# Nanobody variants against the phosphocarrier protein HPr

The target is phosphocarrier protein HPr from Chlamydiales.

Target sequence: MKKFSFAVTVTSPQGLHTRPATFIVKLLKGFSSTVTFTFNGETVNAKSVMNILLLAADQNSKIEVTVEGSDADLLKESLIKVFEQGFMERCNGG

Starting nanobody: QVQLVESGGGLVQPGGSLRLSCAASGFPSGLVLMGWFRQDPGKEREFVAALNVQLGATAYADSVKGRFTISRDNAKNTLYLQMNNPKPEDTAVYYCARTRPGQLSRAASVFAYWGQGTQVTVSS

Predicted structure:
């Protein structure tokens, strides 16, 4: 069982709006680990689109991510890639 | 018809290198893992490495970290395992595997598709 925290930065010009929030949740629901986002003193379960939207994280916001579970290492690497690659680049194969 | 076909197994000296390949065909795009597992006779399959196909994120078992590298050639739809500095305890049958879309846990039970395996023997 692995537990650790790391930071990601919002690069989207419109912040963590509905489109990136939906993709993040789709990704995170593929993992068994628990995952929370913390921003400006608010901590939310990141497997909910509404929770992510409630953070109101704008461009350049730094979000603390805490993960715990057997697949937390792959979750971390996947989430870092999503934030690095941007949500608006259409990473879908369709 | 989906298929996973491993190749590249064989005999290797300790401290040498070997590259395994897994040709994948018939799979749609999506949020999936591909990975390598290995198995000794009479034991359960052991996780070696995994890669998120869409995002390129990777994870490794502690026993191979720093020695093995998983990668993928998008144009050829081929997954690789580069085995550097192999040790006798790395001797096993190596399997390529893939999850169904939306399943991203690295547990063997989550992987739906498996190749037939390729033997790797590291001389003692």
């Amino acid at each position: 069982m692995k537990k650790f925290s790391f930071a990601v930065t919002v690069t989207s010009p419109q912040g963590l709006h509905t489109r990136p929030a939906t993709f993040i949740v789709k990704l995170l629901k593929g993992f068994s680990s628990t995952v929370t986002f913390t921003f400006n003193g608010e901590t939310v379960n990141a497997k909910s689109v509404m929770n992510i939207l409630l953070l109101a994280a704008d461009q350049n916001s730094k979000i603390e991510v805490t993960v715990e579970g057997s697949d937390a290492d792959l979750l971390k690497e996947s989430l870092i890639k999503v934030f690095e690659q941007g949500f608006m680049e259409r990473c879908n194969g369709g | 018809q989906v298929q996973l076909v491993e190749s590249g197994g064989g005999l290797v000296q300790p401290g040498g290198s070997l590259r395994l390949s897994c040709a994948a065909s018939g799979f749609p795009s999506g949020l999936v893992l591909m990975g390598w597992f290995r198995q000794d006779p009479g034991k359960e399959r052991e996780f070696v490495a995994a890669l998120n196909v869409q995002l390129g994120a990777t994870a490794y078992a502690d026993s191979v970290k720093g020695r093995f590298t998983i990668s993928r050639d998008n144009a050829k739809n081929t997954l690789y395992l580069q085995m550097n500095n192999p040790k006798p305890e790395d001797t096993a049958v190596y399997y390529c595997a893939r999850t169904r879309p939306g399943q991203l846990s690295r547990a063997a039970s989550v992987f739906a598709y498996w190749g037939q395996g390729t033997q790797v023997t590291v001389s003692s």

Every structure and every binding outcome described here is computed, not measured. Residue numbers simply count along each chain as shown.

## 1. L33P/T58V

The first variant changes CDR1 and CDR2 of the binder together: L33P and T58V. Does the pair improve the starting design?

Result: No, it scores far below the start, which remains the best design so far. Originally, the binder's L33 rests against the target's helical L74, while T58 only brushes L74 and E77. With both mutations, the model finds no placement it can trust. Proline's rigid ring may disturb CDR1, but the pair cannot be separated.

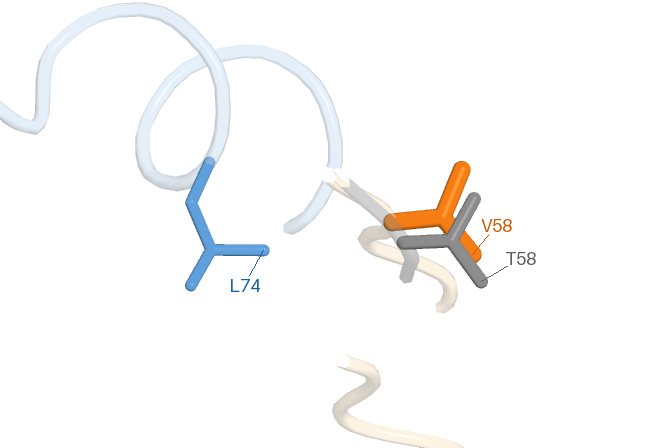
Close-up of T58V laid onto the earlier design's pose, with target residue L74; old side chain gray, new one orange, target blue. In every panel, a dashed line is a polar contact in that particular model; the text goes by what most predictions agree on, which may be fewer bonds.

## 2. T58W

Now T58W stands alone, putting a large aromatic side chain in CDR2. Is bigger better here?

Result: This variant scores below the best design so far, so T58 stays. W58 makes the same glancing contacts with the target's L74 and E77 as threonine did. The added bulk apparently buys no firmer contact, though the contacts do not show why the score falls.

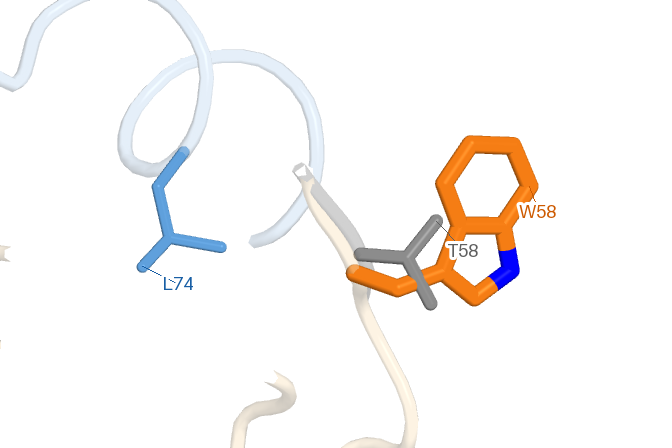
Close-up of T58W, with target residue L74 drawn.

## 3. L33R/G102R

Two arginines enter at once, L33R in CDR1 and G102R in CDR3. Can the interface take them?

Result: It is a far poorer predicted binder, and neither mutation is kept. L33 had been resting on the target's L74, and G102 lightly touching G30; the variant has no reliable predicted pose. Placing a charged side chain against greasy L74 is a likely problem, but G102R may share the blame.

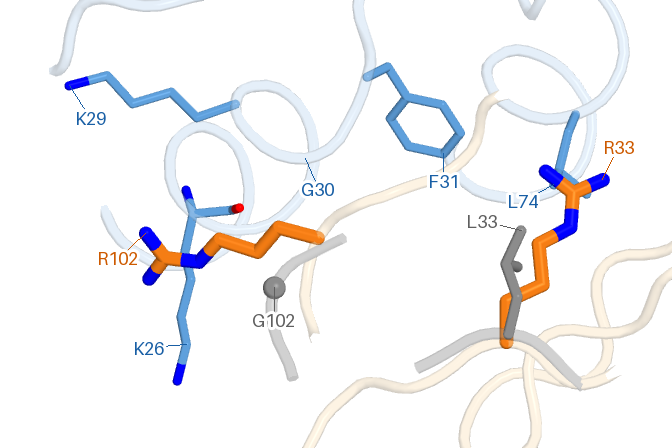
Close-up of L33R and G102R laid onto the earlier design's pose, with target residues K26, K29, G30, F31 and L74.

## 4. N52L/T58A

Both mutations fall in CDR2: N52L swaps a polar side chain for a greasy one, and T58A trims a small one. What does the pair do?

Result: The variant scores above the start and becomes the best design so far, so L52 and A58 carry forward. L52 keeps N52's light touch on the target's L27 and S78 and adds F31. A58 still grazes L74 and E77, while the binder's L104 loses its contact with L27. Leucine probably suits the greasy L27 and F31 better than asparagine, but the pair shares the credit.

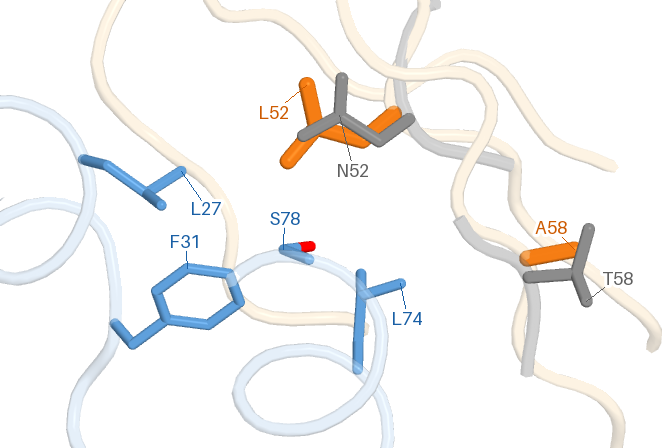
Close-up of N52L and T58A, with target residues L27, F31, L74 and S78.

## 5. L31T/A59E

Here L31T makes CDR1 smaller and more polar, while A59E adds a negative charge to CDR2. Does the best design tolerate both?

Result: The variant scores far below it and is dropped. Before the change, L31 lies against the target's K26 and L27, and A59 against L74. Afterwards, no dependable pose remains. Both mutations replace greasy side chains with polar ones, a plausible shared cause, though neither is tested alone.

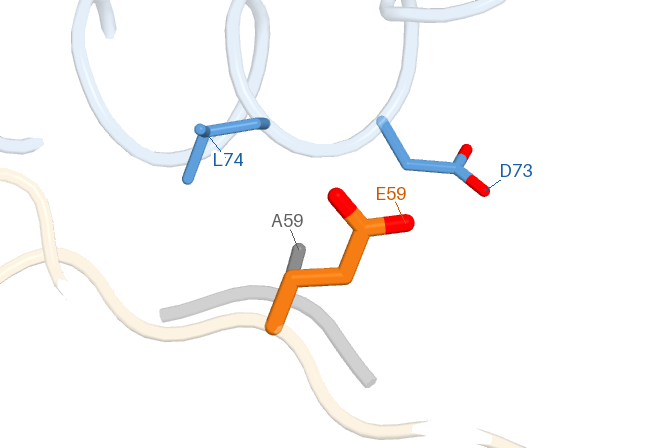
Close-up of A59E, with target residues D73 and L74.

## 6. L31R/L55V

L31R brings a positive charge to CDR1, and L55V shortens a greasy side chain in CDR2. How does the combination fare?

Result: It is a far poorer predicted binder, so both leucines stay. L31 had covered the target's K26 and L27, and L55 had covered L27, S78 and V82; the predicted placement is now unreliable. R31 would bring like charge towards K26, which may hurt, but the effect of L55V cannot be separated.

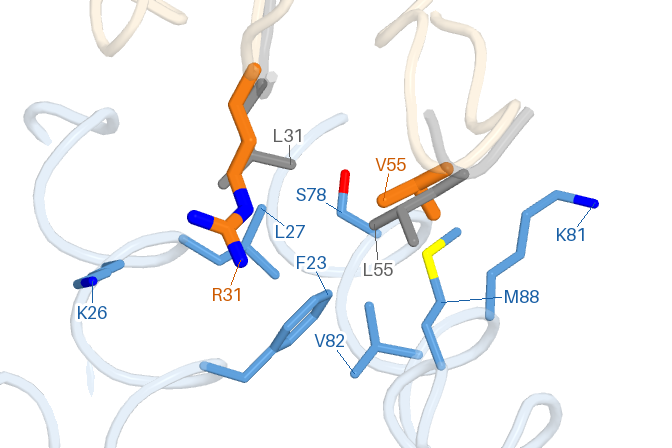
Close-up of L55V and L31R, with target residues F23, K26, L27, S78, K81, V82 and M88.

## 7. L33E/R106M

This variant pairs L33E in CDR1 with R106M in CDR3, adding one charge and removing another. Is the trade worthwhile?

Result: It scores far below the best design so far, which is unchanged. E33 still meets the target's L74, but the whole pose shifts. R106 had formed a salt bridge with D73 while sitting near like-charged K2; M106 instead lies against D71 and L74. Losing the salt bridge may cost something, as may a charge beside L74, and the two remain entangled.

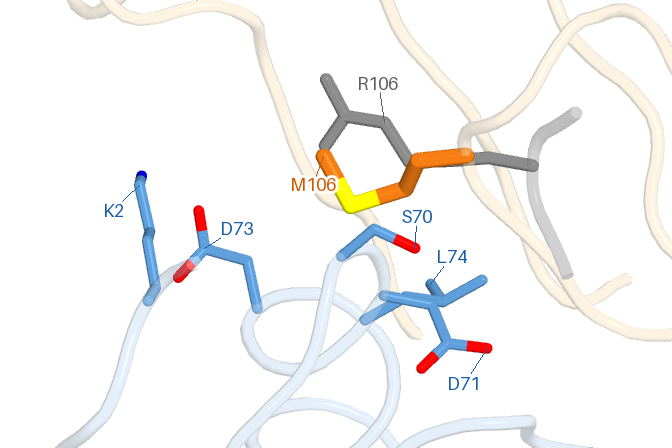
Close-up of R106M, with target residues K2, S70, D71, D73 and L74.

## 8. L55H

A single mutation, L55H, replaces a greasy CDR2 side chain with a more polar ring. Can histidine take leucine's place?

Result: Not as well: the variant scores below the best design so far, and L55 is retained. H55 keeps the target's V82 and reaches C91, with a backbone hydrogen bond to Q85, but gives up L27 and S78. The binder's L52 and L104 pick up S78 and L27 respectively. Histidine's greater polarity probably suits this greasy patch less well, and the new contacts do not make up for it.

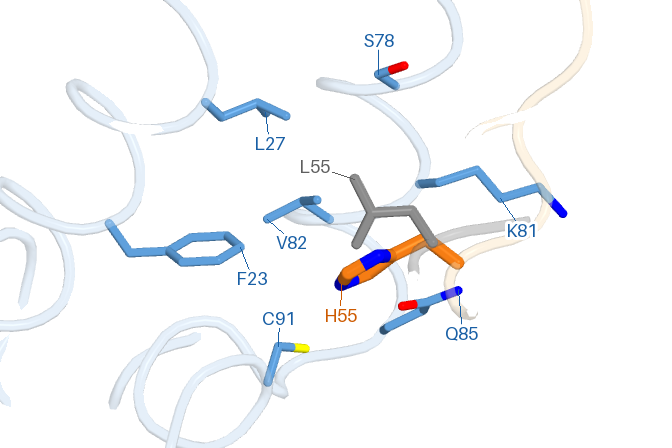
Close-up of L55H, with target residues F23, L27, S78, K81, V82, Q85 and C91.

## 9. L52N/L104P

L52N restores the starting residue in CDR2, while L104P puts a proline in CDR3. What happens?

Result: The variant scores far below the best design so far and is set aside. L104 had shared a backbone-to-backbone hydrogen bond with the target's G30 and rested on G30 and F31, while L52 touched L27, F31 and S78 lightly. No confident placement survives. Since the start tolerated N52, rigid P104 is the likelier culprit, though this is not isolated.

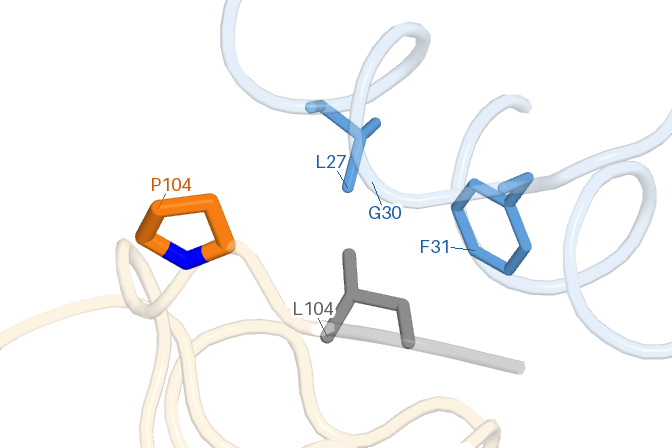
Close-up of L104P laid onto the earlier design's pose, with target residues L27, G30 and F31.

## 10. L33F/A57G

L33F enlarges a CDR1 side chain, and A57G removes the small one at CDR2 position 57. Does this exchange of bulk pay off?

Result: It is a far poorer predicted binder, and L33 and A57 remain. L33 had met the target's L74, and A57 had lain against E77, S78 and K81; the model can no longer place the binder with confidence. Phenylalanine's size and glycine's missing side chain are both possible causes.

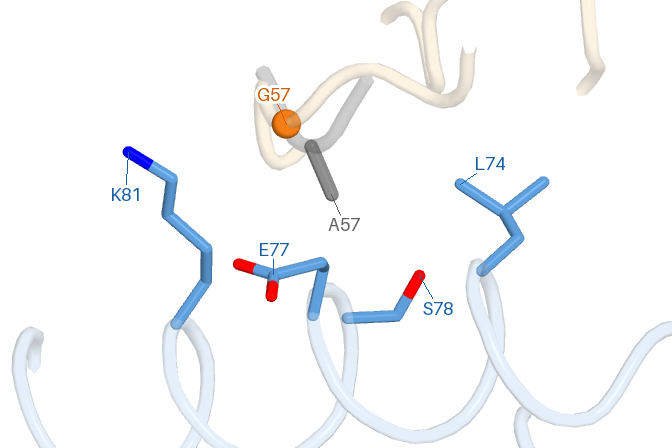
Close-up of A57G laid onto the earlier design's pose, with target residues L74, E77, S78 and K81.

## 11. L31E

L31E is tested alone, placing a negative charge in CDR1. Could it suit a target surface that includes the positively charged K26?

Result: Apparently not: the variant scores far below the best design so far, and L31 stays. The leucine's contacts with the target's K26 and L27 give way to an untrustworthy pose. Opposite charge near K26 seems unable to repay the loss of a greasy side chain beside L27.

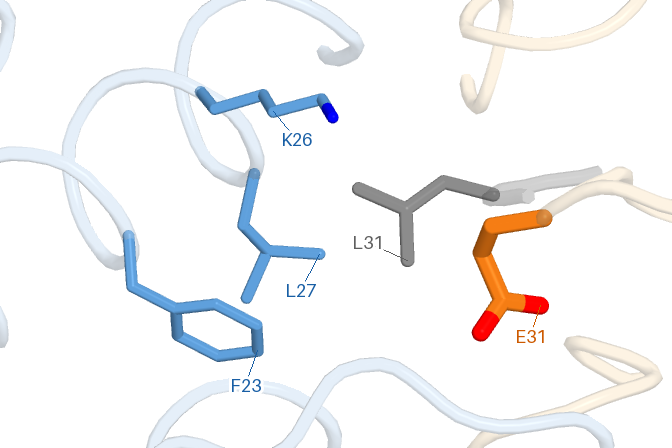
Close-up of L31E, with target residues F23, K26 and L27.

## 12. R106Y

In CDR3, R106Y exchanges a positive charge for an aromatic ring with a hydroxyl group. Is that an improvement?

Result: Yes, it scores above the previous best and becomes the best design so far, carrying Y106 forward. R106 had its salt bridge with the target's D73 but sat near like-charged K2. Y106 hydrogen-bonds to K2, D73 and the backbone of S70, and lies against D71, D73 and L74. The binder's S105 also gains a hydrogen bond to D71. Tyrosine probably suits this mixed surface because it offers both a ring and a polar group without the clash of charge.

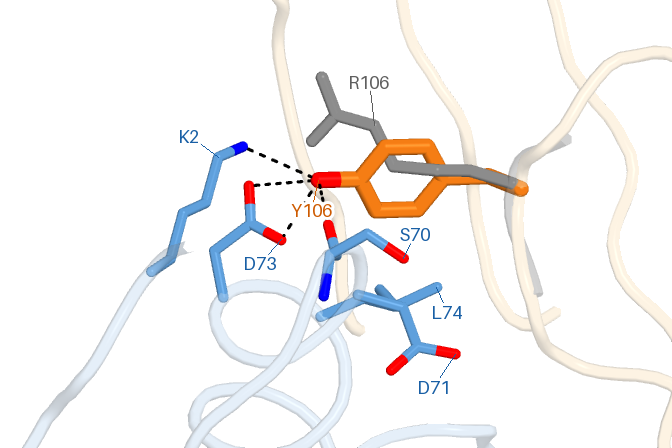
Close-up of R106Y, with target residues K2, S70, D71, D73 and L74.

## 13. L52P/L104R

Two leucines change together, L52P in CDR2 and L104R in CDR3. Can the design do without them?

Result: The variant scores far below the best design so far, so both return. L52's light contacts with the target's L27, F31 and S78, and L104's packing and backbone hydrogen bond at G30 and F31, have no reliable replacement pose. Arginine's charge is a poor match for F31, but P52 may be equally to blame.

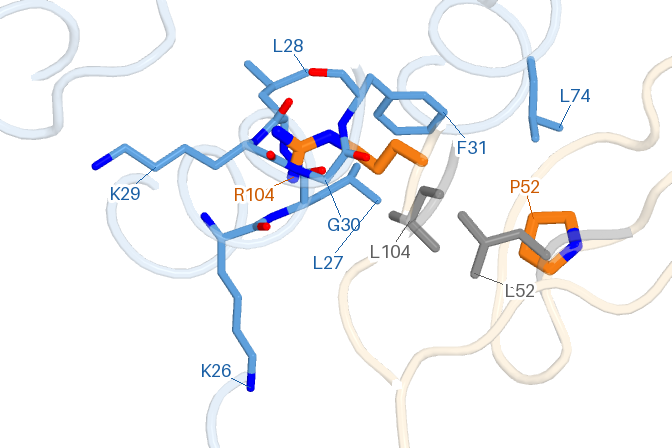
Close-up of L104R and L52P laid onto the earlier design's pose, with target residues K26, L27, L28, K29, G30, F31 and L74.

## 14. L52F

L52F keeps CDR2 position 52 greasy but makes it larger and aromatic. Is the extra surface useful?

Result: The variant is a poorer predicted binder, and L52 is kept. F52 sits more firmly on the target's L27 and S78 but loses F31, while the binder's L55 loses L27. The larger ring may be crowding its neighbour, so a firmer contact at one position does not improve the whole.

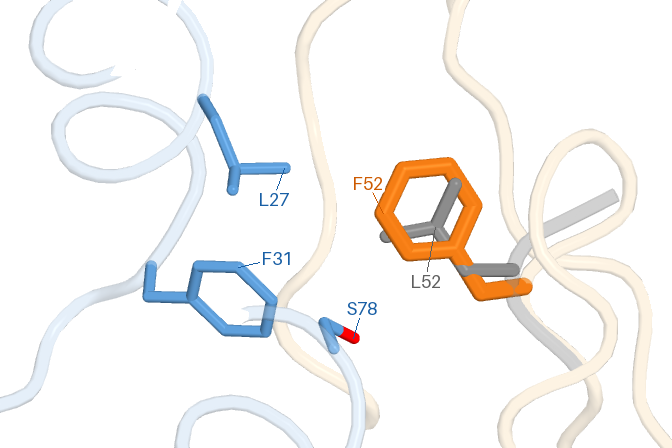
Close-up of L52F, with target residues L27, F31 and S78.

## 15. L52P/L55A/S105H

Three mutations arrive together: L52P and L55A in CDR2, and S105H in CDR3. What is their joint effect?

Result: This variant scores far below the best design so far, and none is adopted. L55 had covered the target's L27, S78, V82 and F87; S105 had hydrogen-bonded to D71 and, backbone to backbone, to G30; L52 had brushed L27, F31 and S78. The resulting pose is not dependable. Alanine offers less greasy surface than L55, but three changes leave no single cause.

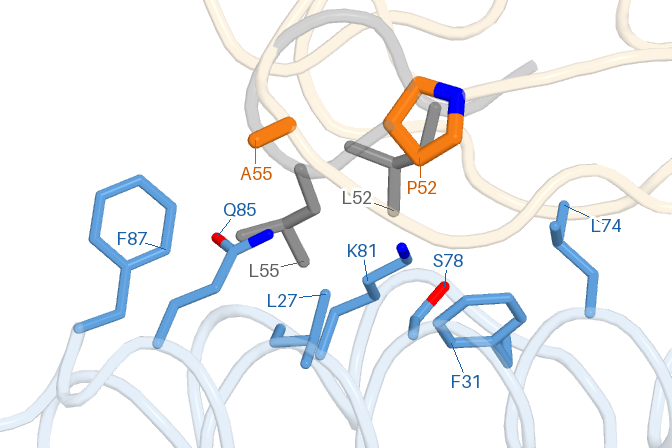
Close-up of L55A and L52P laid onto the earlier design's pose, with target residues L27, F31, L74, S78, K81, Q85 and F87.

## 16. A57I

A57I alone enlarges a small CDR2 side chain. Does more greasy surface help?

Result: No, it scores far below the best design so far, and A57 stays. I57 keeps the target's E77, S78 and K81 and adds L74, while the binder's L55 gains a backbone hydrogen bond to K81. Yet L55 loses L27, S105 loses its hydrogen bond to D71, and Y106 loses its bond to K2. Isoleucine's bulk probably upsets contacts elsewhere.

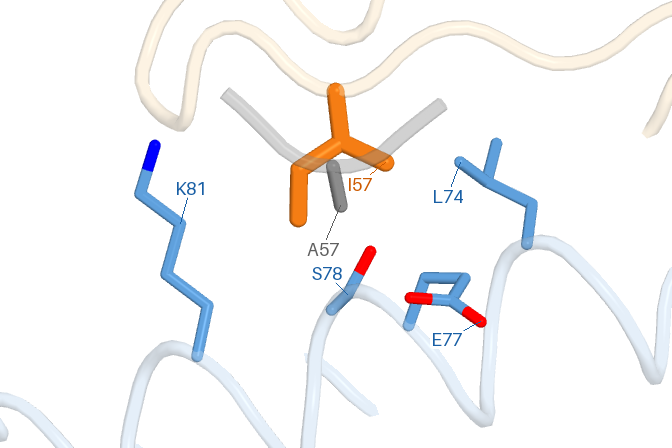
Close-up of A57I, with target residues L74, E77, S78 and K81.

## 17. P28T/L33V/A107S

P28T and L33V alter CDR1, while A107S alters CDR3. Do three modest changes add up to anything?

Result: They do: the variant scores above the previous best and is the best design so far, with T28, V33 and S107 all carried forward. Positions 28 and 107 have no lasting contact with the target before or after. V33 touches L74 more lightly than L33 did, while the binder's L104 regains L27. These contacts do not clearly explain the gain, and no single mutation can claim it.

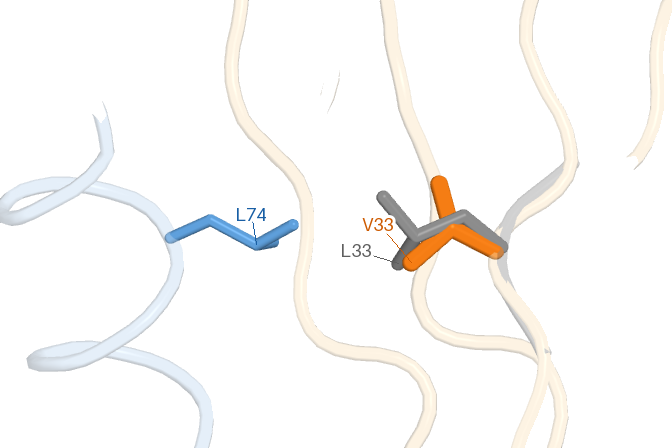
Close-up of L33V, with target residue L74.

## 18. A57Q

A57Q puts a longer, polar side chain at CDR2 position 57. Will it fit?

Result: It is a far poorer predicted binder, so A57 is kept. Alanine's contacts with the target's E77 and S78 are replaced by a pose too uncertain to trust. Glutamine's greater size is a likely cause, in keeping with the poor result for isoleucine.

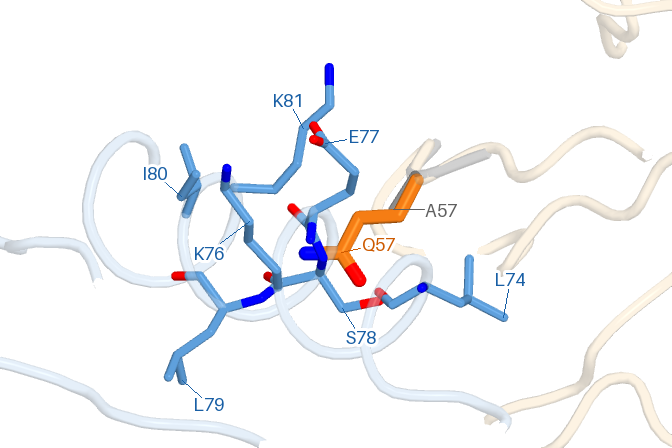
Close-up of A57Q laid onto the earlier design's pose, with target residues L74, K76, E77, S78, L79, I80 and K81.

## The final design

The overall best is the variant from section 17, which scores far above the start. It carries P28T, L33V, N52L, T58A, R106Y and A107S.

Final nanobody: QVQLVESGGGLVQPGGSLRLSCAASGFTSGLVVMGWFRQDPGKEREFVAALLVQLGAAAYADSVKGRFTISRDNAKNTLYLQMNNPKPEDTAVYYCARTRPGQLSYSASVFAYWGQGTQVTVSS

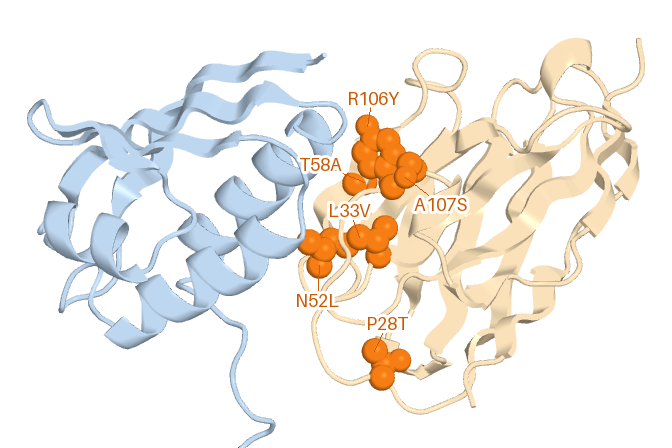
The whole final complex, target pale blue and binder pale orange, with side chains that differ from the start as orange spheres.

## What this target wants from a binder

The predictions favor a greasy core facing the target's L27, F31 and V82, supplied by the binder's L31, L52, L55 and L104. Leucine is the best residue tried at each. At 31, glutamate alone fails badly; at 55, histidine alone is worse; at 52, phenylalanine alone is worse. The case at 104 is less certain, since proline and arginine were tried there only alongside other mutations.

Beside this core, A57 lies against E77 and S78 and should stay small: isoleucine and glutamine each score far lower alone. A59 meets L74, and the one change tried there, to glutamate, failed in company. Position 33 seems to suit a modest greasy side chain, with valine in the final design, but no change there was tested alone.

At the polar edge formed by K2, S70, D71 and D73, the clearest lesson is tyrosine at 106, which combines hydrogen bonds with packing and beats arginine on its own. S105 adds hydrogen bonds to G30 and D71 and is worth keeping.

What to avoid, on these predictions, is charge in the greasy core, bulk at 57 or 58, and proline at 52 or 104, though the proline evidence comes only from combinations. Nor should contacts simply be counted: A57I and L52F both gain some locally, yet score lower.